# A minibinder for dolichol-phosphate mannosyltransferase subunit 1

The target was eukaryotic dolichol-phosphate mannosyltransferase subunit 1, which transfers mannose from GDP-mannose to dolichol phosphate. The site comprised a strand, the helices on either side and their connecting loops.

Target sequence: MPPEYTVLLPTFNERENLPICIWLLEKYLRNVNYEVIVIDDASPDGTQEVAERLQKEYGEDKIILKPREGKLGLGTAYIHGLKYARGEFIILMDADLSHHPKFIPEMIELQKKENVGDSVLQQLR

Starting binder: QLKEIALFSKKELIKIVDEFYEISKKMLKKAGPKGRKELIKIFQEMNELFLQMAQEVAEKRRRQ

Backbone model:
């Protein structure tokens, strides 16, 4: 089955944080049908090699590596990854552990309630 | 840098991207055939613009 959610995860010099970020995503999203697209901007520190190992560990269907040839900025990395996203819903996050995935389940529940509420509100308006 | 984790429907995010491209084309036109430093600055502004637009949409949804 195709994923319902795509996590867009830009990386540059995140060889140490990327495995932690992926581990946390699987921990909190275990019951969510998701994929992660890692958009690496030509990291010199071995981040792409780490991403390839994570693909083998978690599955190439779950961890998708889409590298770019240079450091082109965070905003365009998200746009680049969006082209490959299979999910109906897109999650934007950083790989530097400044954003904890434990909050994603709450965001998904709010999204589900908002979609039902939006439909009702549109009918009343 | 992204202020906080954001969740969008794919359709919503595509609309933000489309608007971003339209604004970016106008920014590039204003720059004209200028030196490399101007192009780098404009590119940095375009990256910041997309993040700001996405964050504003996410914040608007949260307040509703």
């Amino acid at each position: 089955m195709p994923p319902e959610y795509t996590v867009l995860l830009p990386t540059f010099n995140e060889r140490e944080n990327l495995p932690i970020c992926i581990w946390l995503l699987e921990k909190y999203l275990r019951n969510v049908n998701y994929e992660v697209i890692v958009i690496d901007d030509a990291s010199p520190d071995g981040t792409q090699e780490v991403a390839e190992r994570l693909q083998k560990e978690y599955g190439e269907d779950k961890i998708i590596l889409k590298p770019r040839e240079g450091k082109l900025g965070l905003g365009t990395a998200y746009i680049h990854g969006l082209k490959y996203a299979r999910g109906e819903f897109i999650i934007l996050m950083d790989a530097d552990l400044s954003h904890h995935p434990k909050f994603i389940p709450e965001m998904i529940e709010l999204q589900k309630k908002e979609n039902v509420g939006d439909s009702v509100l549109q009918q009343l308006r | 840098q992204l202020k906080e984790i954001a969740l969008f429907s794919k359709k919503e995010l595509i609309k933000i991207v489309d608007e971003f491209y339209e604004i970016s084309k106008k920014m590039l036109k204003k720059a004209g055939p200028k030196g490399r430093k101007e192009l780098i600055k404009i590119f940095q502004e375009m990256n910041e613009l997309f993040l700001q637009m996405a964050q504003e949409v996410a914040e608007k949804r949260r307040r509703q």

The 64-residue binder had an opening loop, a short strand that paired with the target's Phe89 to Leu92, and two helices. Each mutant carried one or two swaps in the running best, initially the starting binder. All structures and outcomes came from computation, with nothing measured in an assay.

## The helices and the strand

L13K replaced a first-helix leucine that packed against target Leu82 and Ile90. Taken alone, it was predicted to make the binder hold far less tightly than the running best. The mutant had no reliable pose, probably because a charged amine is costly to bury among hydrocarbon side chains.

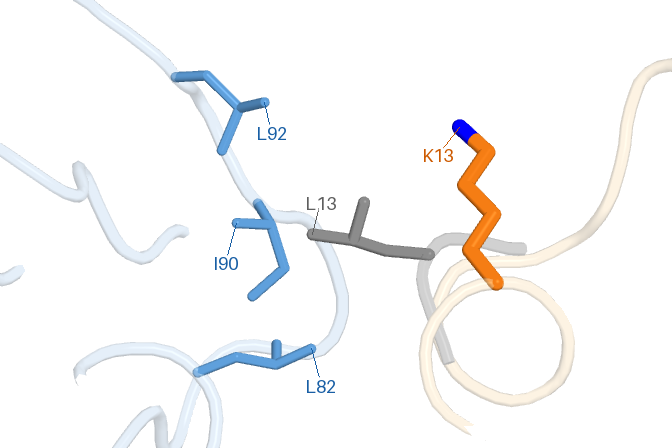
L13K laid onto the earlier pose by target Leu82, Ile90 and Leu92, with the old side chain gray, the new one orange and target residues blue. Throughout, dashed lines are the polar contacts of just the one model drawn; only those that persist from model to model count as bonds in the text.

F43L shortened a second-helix phenylalanine that had no consistent contact with the target. Introduced into the running best, it produced a loss in predicted binding. The mutant could not be placed with confidence, and the contacts offered no explanation.

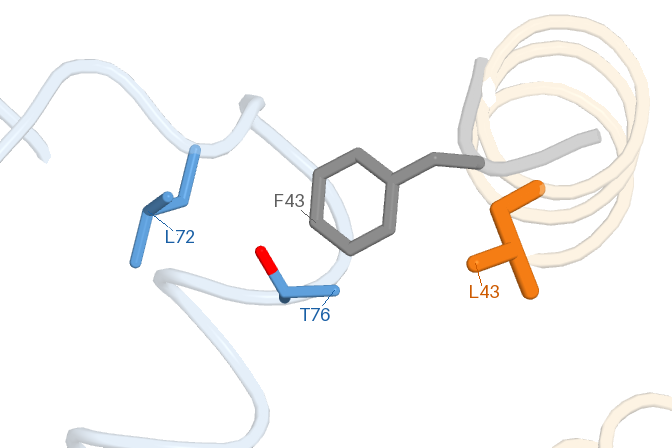
F43L laid onto the earlier pose near target Leu72 and Thr76.

A6L and R61K came together. Binder Ala6, in the strand, shared backbone hydrogen bonding with target Leu92, while Arg61, late in the second helix, formed a salt bridge with target Glu114. The pair was expected to lower affinity sharply. No dependable pose emerged; either added bulk on the strand or an altered salt bridge could have been responsible.

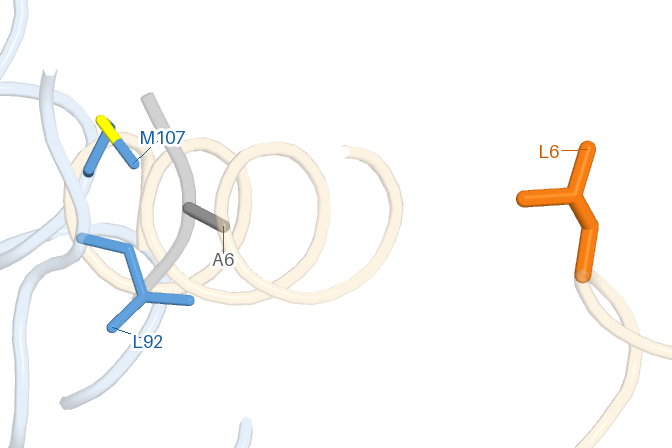
A6L laid onto the earlier pose beside target Leu92 and Met107.

L51I changed a second-helix leucine that rested on target Leu74, Gly75 and Tyr78. Put simply, it made the modelled binder stick more tightly, and the mutant became the running best. Isoleucine touched the same residues, so its branching nearer the backbone may simply have fitted this surface better.

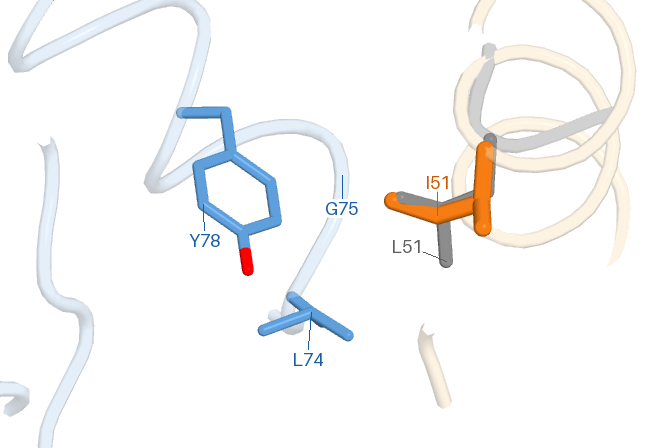
L51I against target Leu74, Gly75 and Tyr78.

## The opening loop and the helices

E4H replaced a loop glutamate with a backbone hydrogen bond to target His99. It greatly weakened predicted binding. No trustworthy pose remained, which the old contact did not explain, since histidine offers the same backbone.

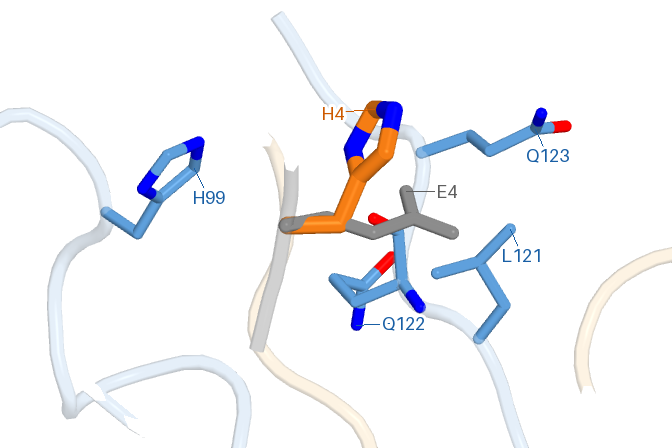
E4H near target His99, Leu121, Gln122 and Gln123.

A54V enlarged a second-helix alanine that only grazed target Leu92. In terms of computed binding, it was an improvement, and it was carried forward. Valine packed against Leu92, as binder Leu13 now did too, although binder Leu2 lost touch with target Met93. The extra methyl groups probably filled a gap over the target's strand.

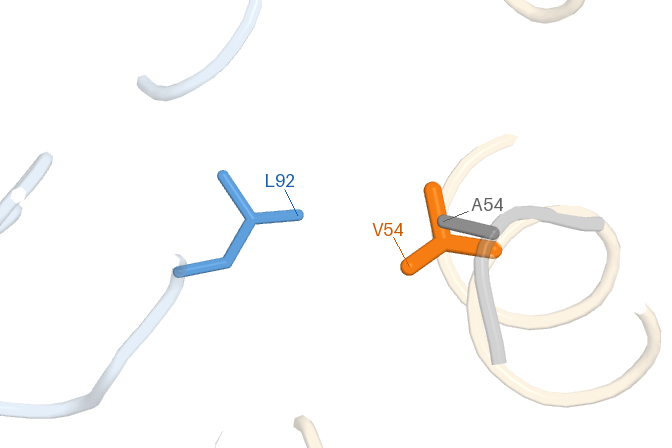
A54V beside target Leu92.

Q1R was combined with K10L. Binder Gln1, at the tip of the loop, lay against target Leu74. Lys10, at the start of the first helix, packed on target Ile90 and hydrogen-bonded to the backbone of Ala85 and Glu88. This mutant was predicted to bind far less tightly than the running best. Its placement was uncertain. Leucine lacks the amine that can bond to backbone carbonyls, but Q1R may also have contributed.

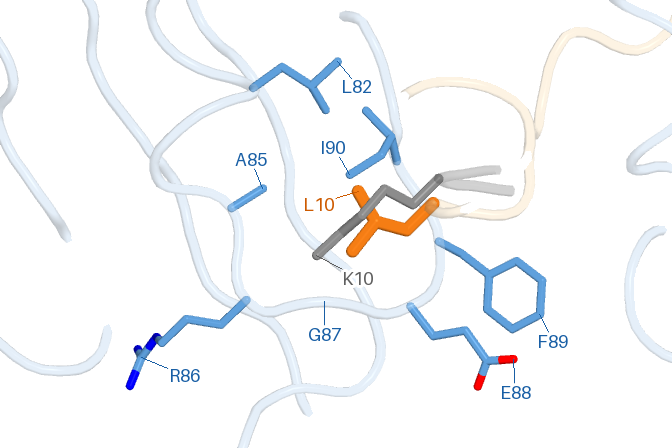
K10L among target Leu82, Ile90 and the stretch from Ala85 to Phe89.

A6E and L39A changed the strand alanine paired with target Leu92 and a second-helix leucine with no lasting target contact. Introduced together, they produced a gain in predicted binding, and both were kept. Binder Glu6 preserved the backbone pairing, Ala39 made no regular contact, and Gln1 gained a hydrogen bond to target Asp96. Position 6 could evidently hold a longer side chain, but neither swap could be credited separately.

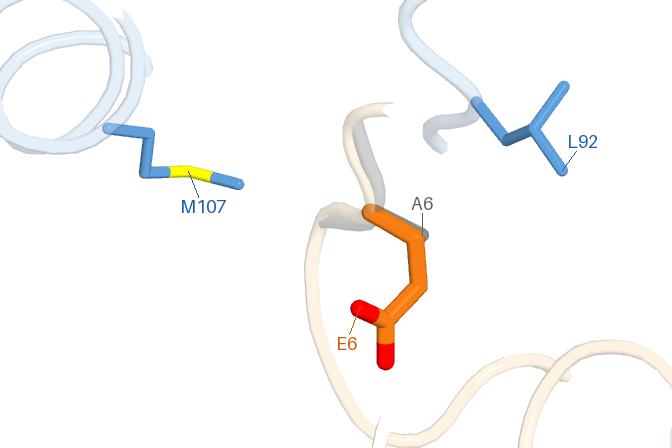
A6E near target Leu92 and Met107.

## Hydrogen bonds to the target's backbone

K10M and N47S changed two polar binder residues. Lys10 by now bonded to the backbone of target Ala85, Gly87 and Glu88 and packed on Ala85 and Ile90. Asn47, in the second helix, bonded to the backbone of target Leu72, Gly75 and Thr76, made a further bond to Thr76, and packed on Gly73 and Thr76. The pair was expected to lower affinity.

Met10 kept the Glu88 pairing and lay on target Leu82 and Ile90, but lost the Ala85 and Gly87 bonds. Ser47 bonded to the backbone of target Leu74, Gly75 and Thr76 without reaching Leu72. Binder Leu2 also left target His99, and Leu13 left Leu92. Poorer hydrogen bonding at either swapped position was a plausible cause.

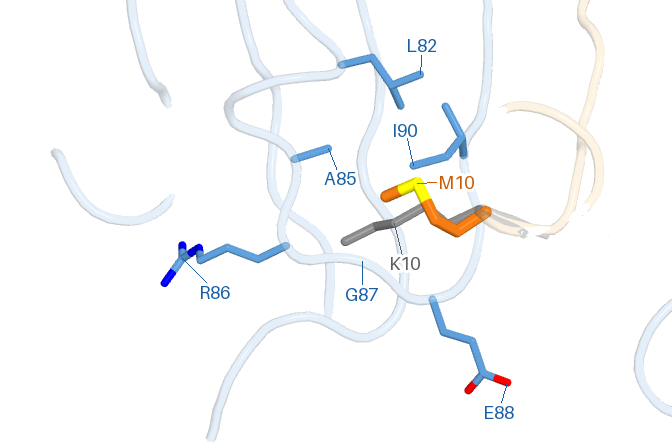
K10M beside target Leu82, Ala85, Arg86, Gly87, Glu88 and Ile90.

F43L was next paired with F50Y. In the second helix, Phe43 now packed on target Leu72 and Thr76, and Phe50 on Gly75 and Ile79. Put simply, the modelled binder stuck far less tightly. Leu43 made no stable contact, while Tyr50 kept the old partners. Among other shifts, binder Val54 came off target Leu92 and Lys10 lost its Gly87 bond. The added hydroxyl may have been awkward in a nonpolar spot, though its effect was not isolated.

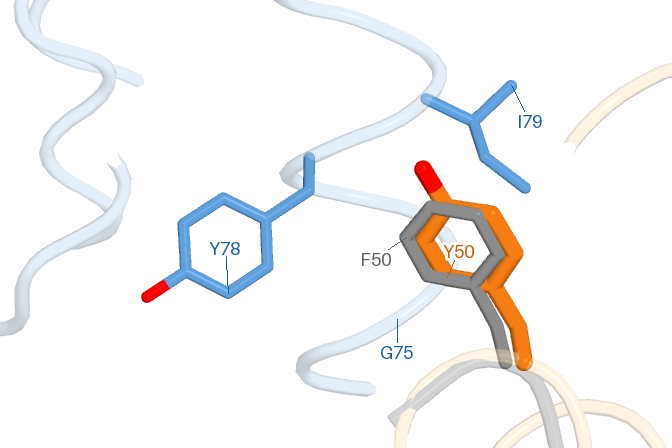
F50Y against target Gly75, Tyr78 and Ile79.

L7Y accompanied N47E. Binder Leu7 reached from the strand to target Ile91, Met107, Ile108 and Gln111, while Asn47 held the target backbone around Gly75. Together the swaps severely weakened predicted binding. The mutant had no convincing pose. Tyrosine may have overfilled the leucine's pocket, or glutamate may have failed because it cannot donate hydrogen bonds as an amide does.

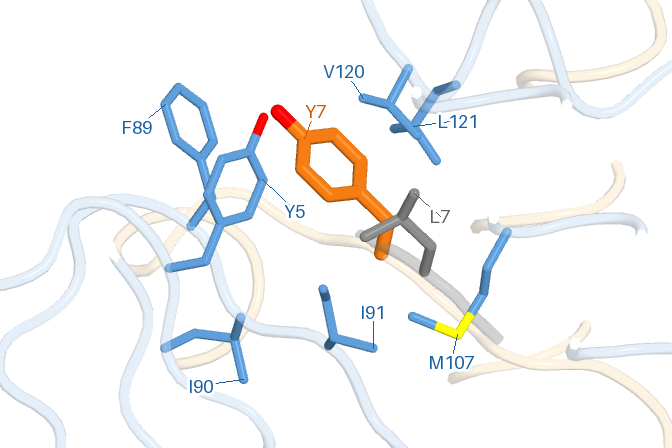
L7Y among target Tyr5, Phe89, Ile90, Ile91, Met107, Val120 and Leu121.

## Packing over the target's strand

F8H replaced a strand phenylalanine that paired with the backbone of target Ile90 and packed on Leu92. In terms of predicted binding, it was a large step backward. Histidine kept both contacts, but binder Leu2 lost its hold on target His99 and Lys10 its bond to Gly87. The smaller, more polar ring probably covered this hydrophobic patch poorly.

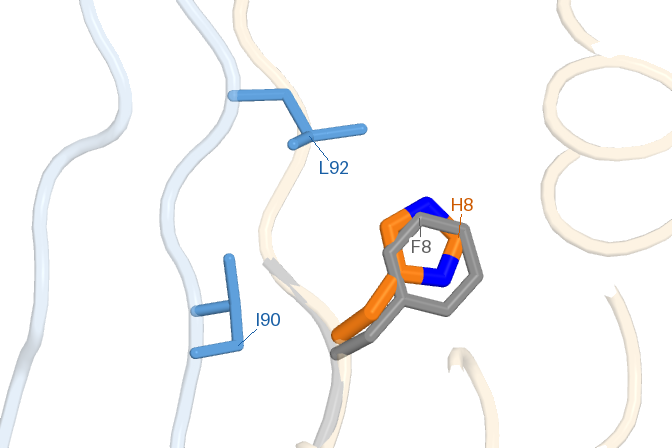
F8H over target Ile90 and Leu92.

L13A trimmed the first-helix leucine, which by this stage touched target Leu82, Ile90 and Leu92. Taken alone, it gave a mutant computed to bind far less tightly. Alanine reached only Leu82, and the bonds from binder Gln1 to target Asp96 and from Lys10 to Gly87 disappeared. Together with L13K, this suggested that the position needed both bulk and nonpolar character.

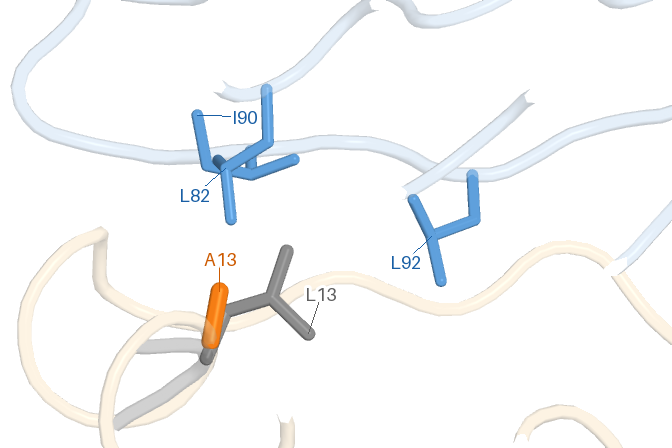
L13A facing target Leu82, Ile90 and Leu92.

S9M and K10M changed neighbours: binder Ser9 lay against target Phe89 from the strand, and Lys10 bonded to the target backbone at Ala85, Gly87 and Glu88. Introduced into the running best, they produced a large loss in predicted binding. The pose was unreliable. Losing the amine was again a possible cause, as was crowding at position 9.

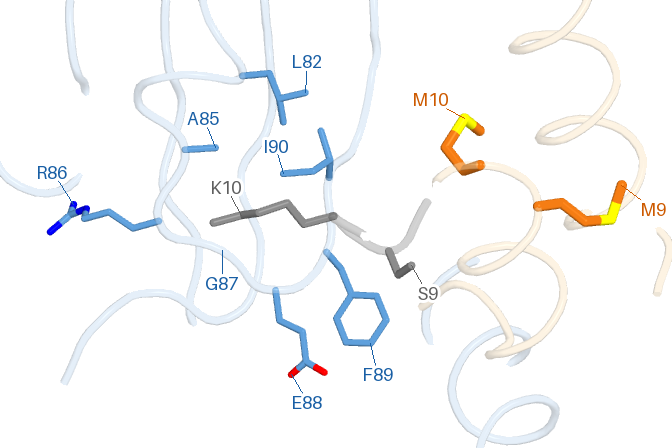
S9M and K10M laid onto the earlier pose by target Leu82 and Ala85 through Ile90.

## The periphery and the helix faces

I40E and Q44E put acidic side chains at two second-helix positions with no persistent target contact. They were expected to raise affinity, and the mutant became the running best. Neither glutamate settled on the target, and binder Gln1 lost its bond to target Asp96, so the contacts did not explain the gain. A more polar helix surface or a shift in overall charge may have helped.

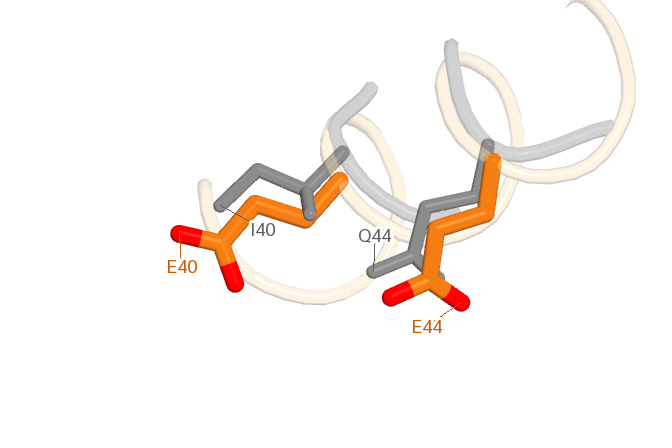
I40E and Q44E, with no target residue close enough to draw.

E4H was then combined with K30A. Binder Glu4 now only brushed target Leu92 and His99, and Lys30, in the first helix, had no regular target contact. Put simply, the modelled binder stuck about as before, and the running best stayed. His4 brushed the same residues and Ala30 made no firm contact. The earlier penalty for E4H therefore seemed to depend on the surrounding sequence.

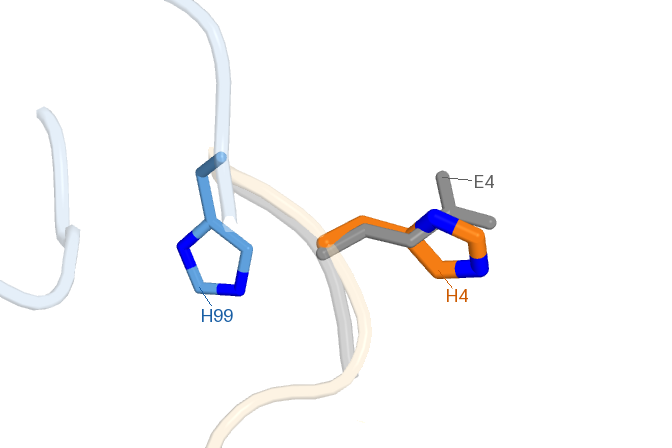
E4H near target His99.

K11R came with F43L. Binder Lys11, in the first helix, had no consistent target contact, while Phe43 lay on target Leu72 and Thr76. The pair had little effect on predicted binding and was not kept. Arg11 found no steady partner, and Leu43 retained only Leu72. Binder Asn47 gained packing on target Gly75 and a bond to the Leu74 backbone, perhaps compensating. The cost of leucine at position 43 thus appeared to vary with context.

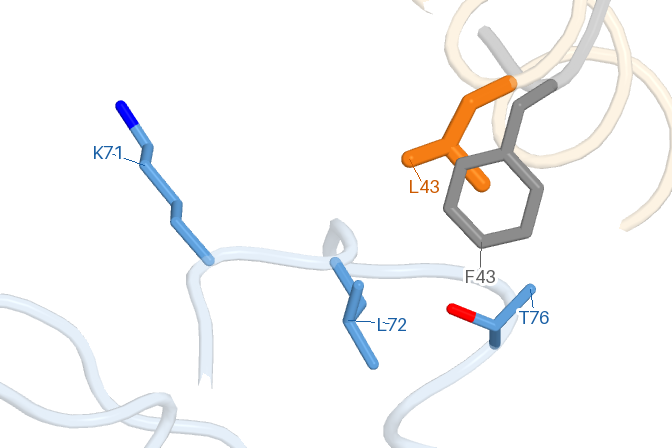
F43L beside target Lys71, Leu72 and Thr76.

K10E and I51K changed the lysine bonded to the target's Ala85 to Glu88 loop and the isoleucine packed on target Leu74, Gly75 and Tyr78. In terms of predicted binding, this was a major step backward. No credible pose was found. A carboxylate facing backbone carbonyls, or a lysine on a hydrophobic patch, could each have accounted for it.

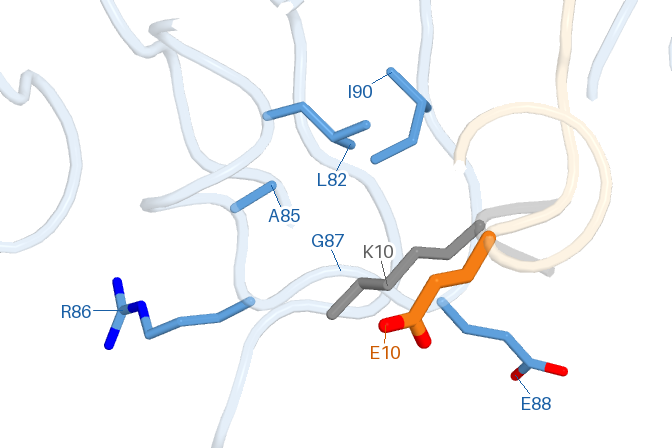
K10E near target Leu82, Ala85, Arg86, Gly87, Glu88 and Ile90.

## What the target favored

The best design overall carried A6E, L39A, I40E, Q44E, L51I and A54V. It had a confidently modelled interface and was predicted to bind far better than the starting binder.

Final binder: QLKEIELFSKKELIKIVDEFYEISKKMLKKAGPKGRKEAEKIFEEMNELFIQMVQEVAEKRRRQ

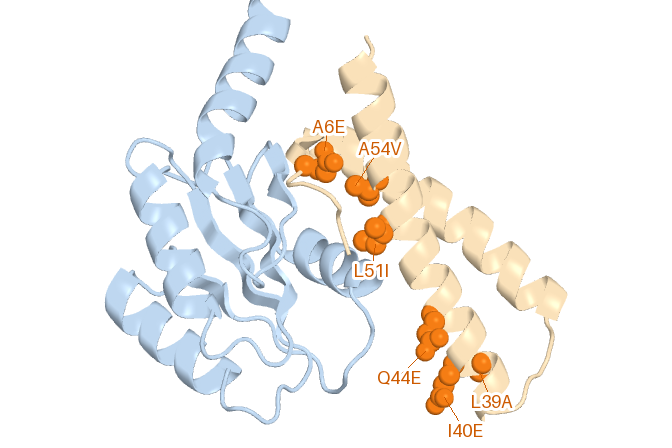
The final complex, with the target pale blue, the binder pale orange and the side chains that differ from the start as orange spheres.

The predictions favored a binder strand paired through positions 6 and 8 with target Leu92 and Ile90, and covered by nonpolar side chains. Single swaps supported phenylalanine at 8, leucine at 13, valine at 54 and, against target Leu74 to Tyr78, isoleucine at 51. Binder Leu2, Ile5, Leu7, Val17, Phe20, Phe43 and Phe50 completed the hydrophobic contact.

At the edges, the predictions favored keeping binder Lys10 and Asn47, which can donate hydrogen bonds to the target's backbone. Every mutant that changed either fared worse, though each carried a second swap. Glutamate was accommodated at binder positions 6, 40 and 44.

The clearest things to avoid were lysine or alanine at binder position 13 and histidine at 8. Tyrosine at 7 or 50 and lysine at 51 were suspect on the weaker evidence of paired swaps, while the predicted cost of E4H and F43L depended on the rest of the binder.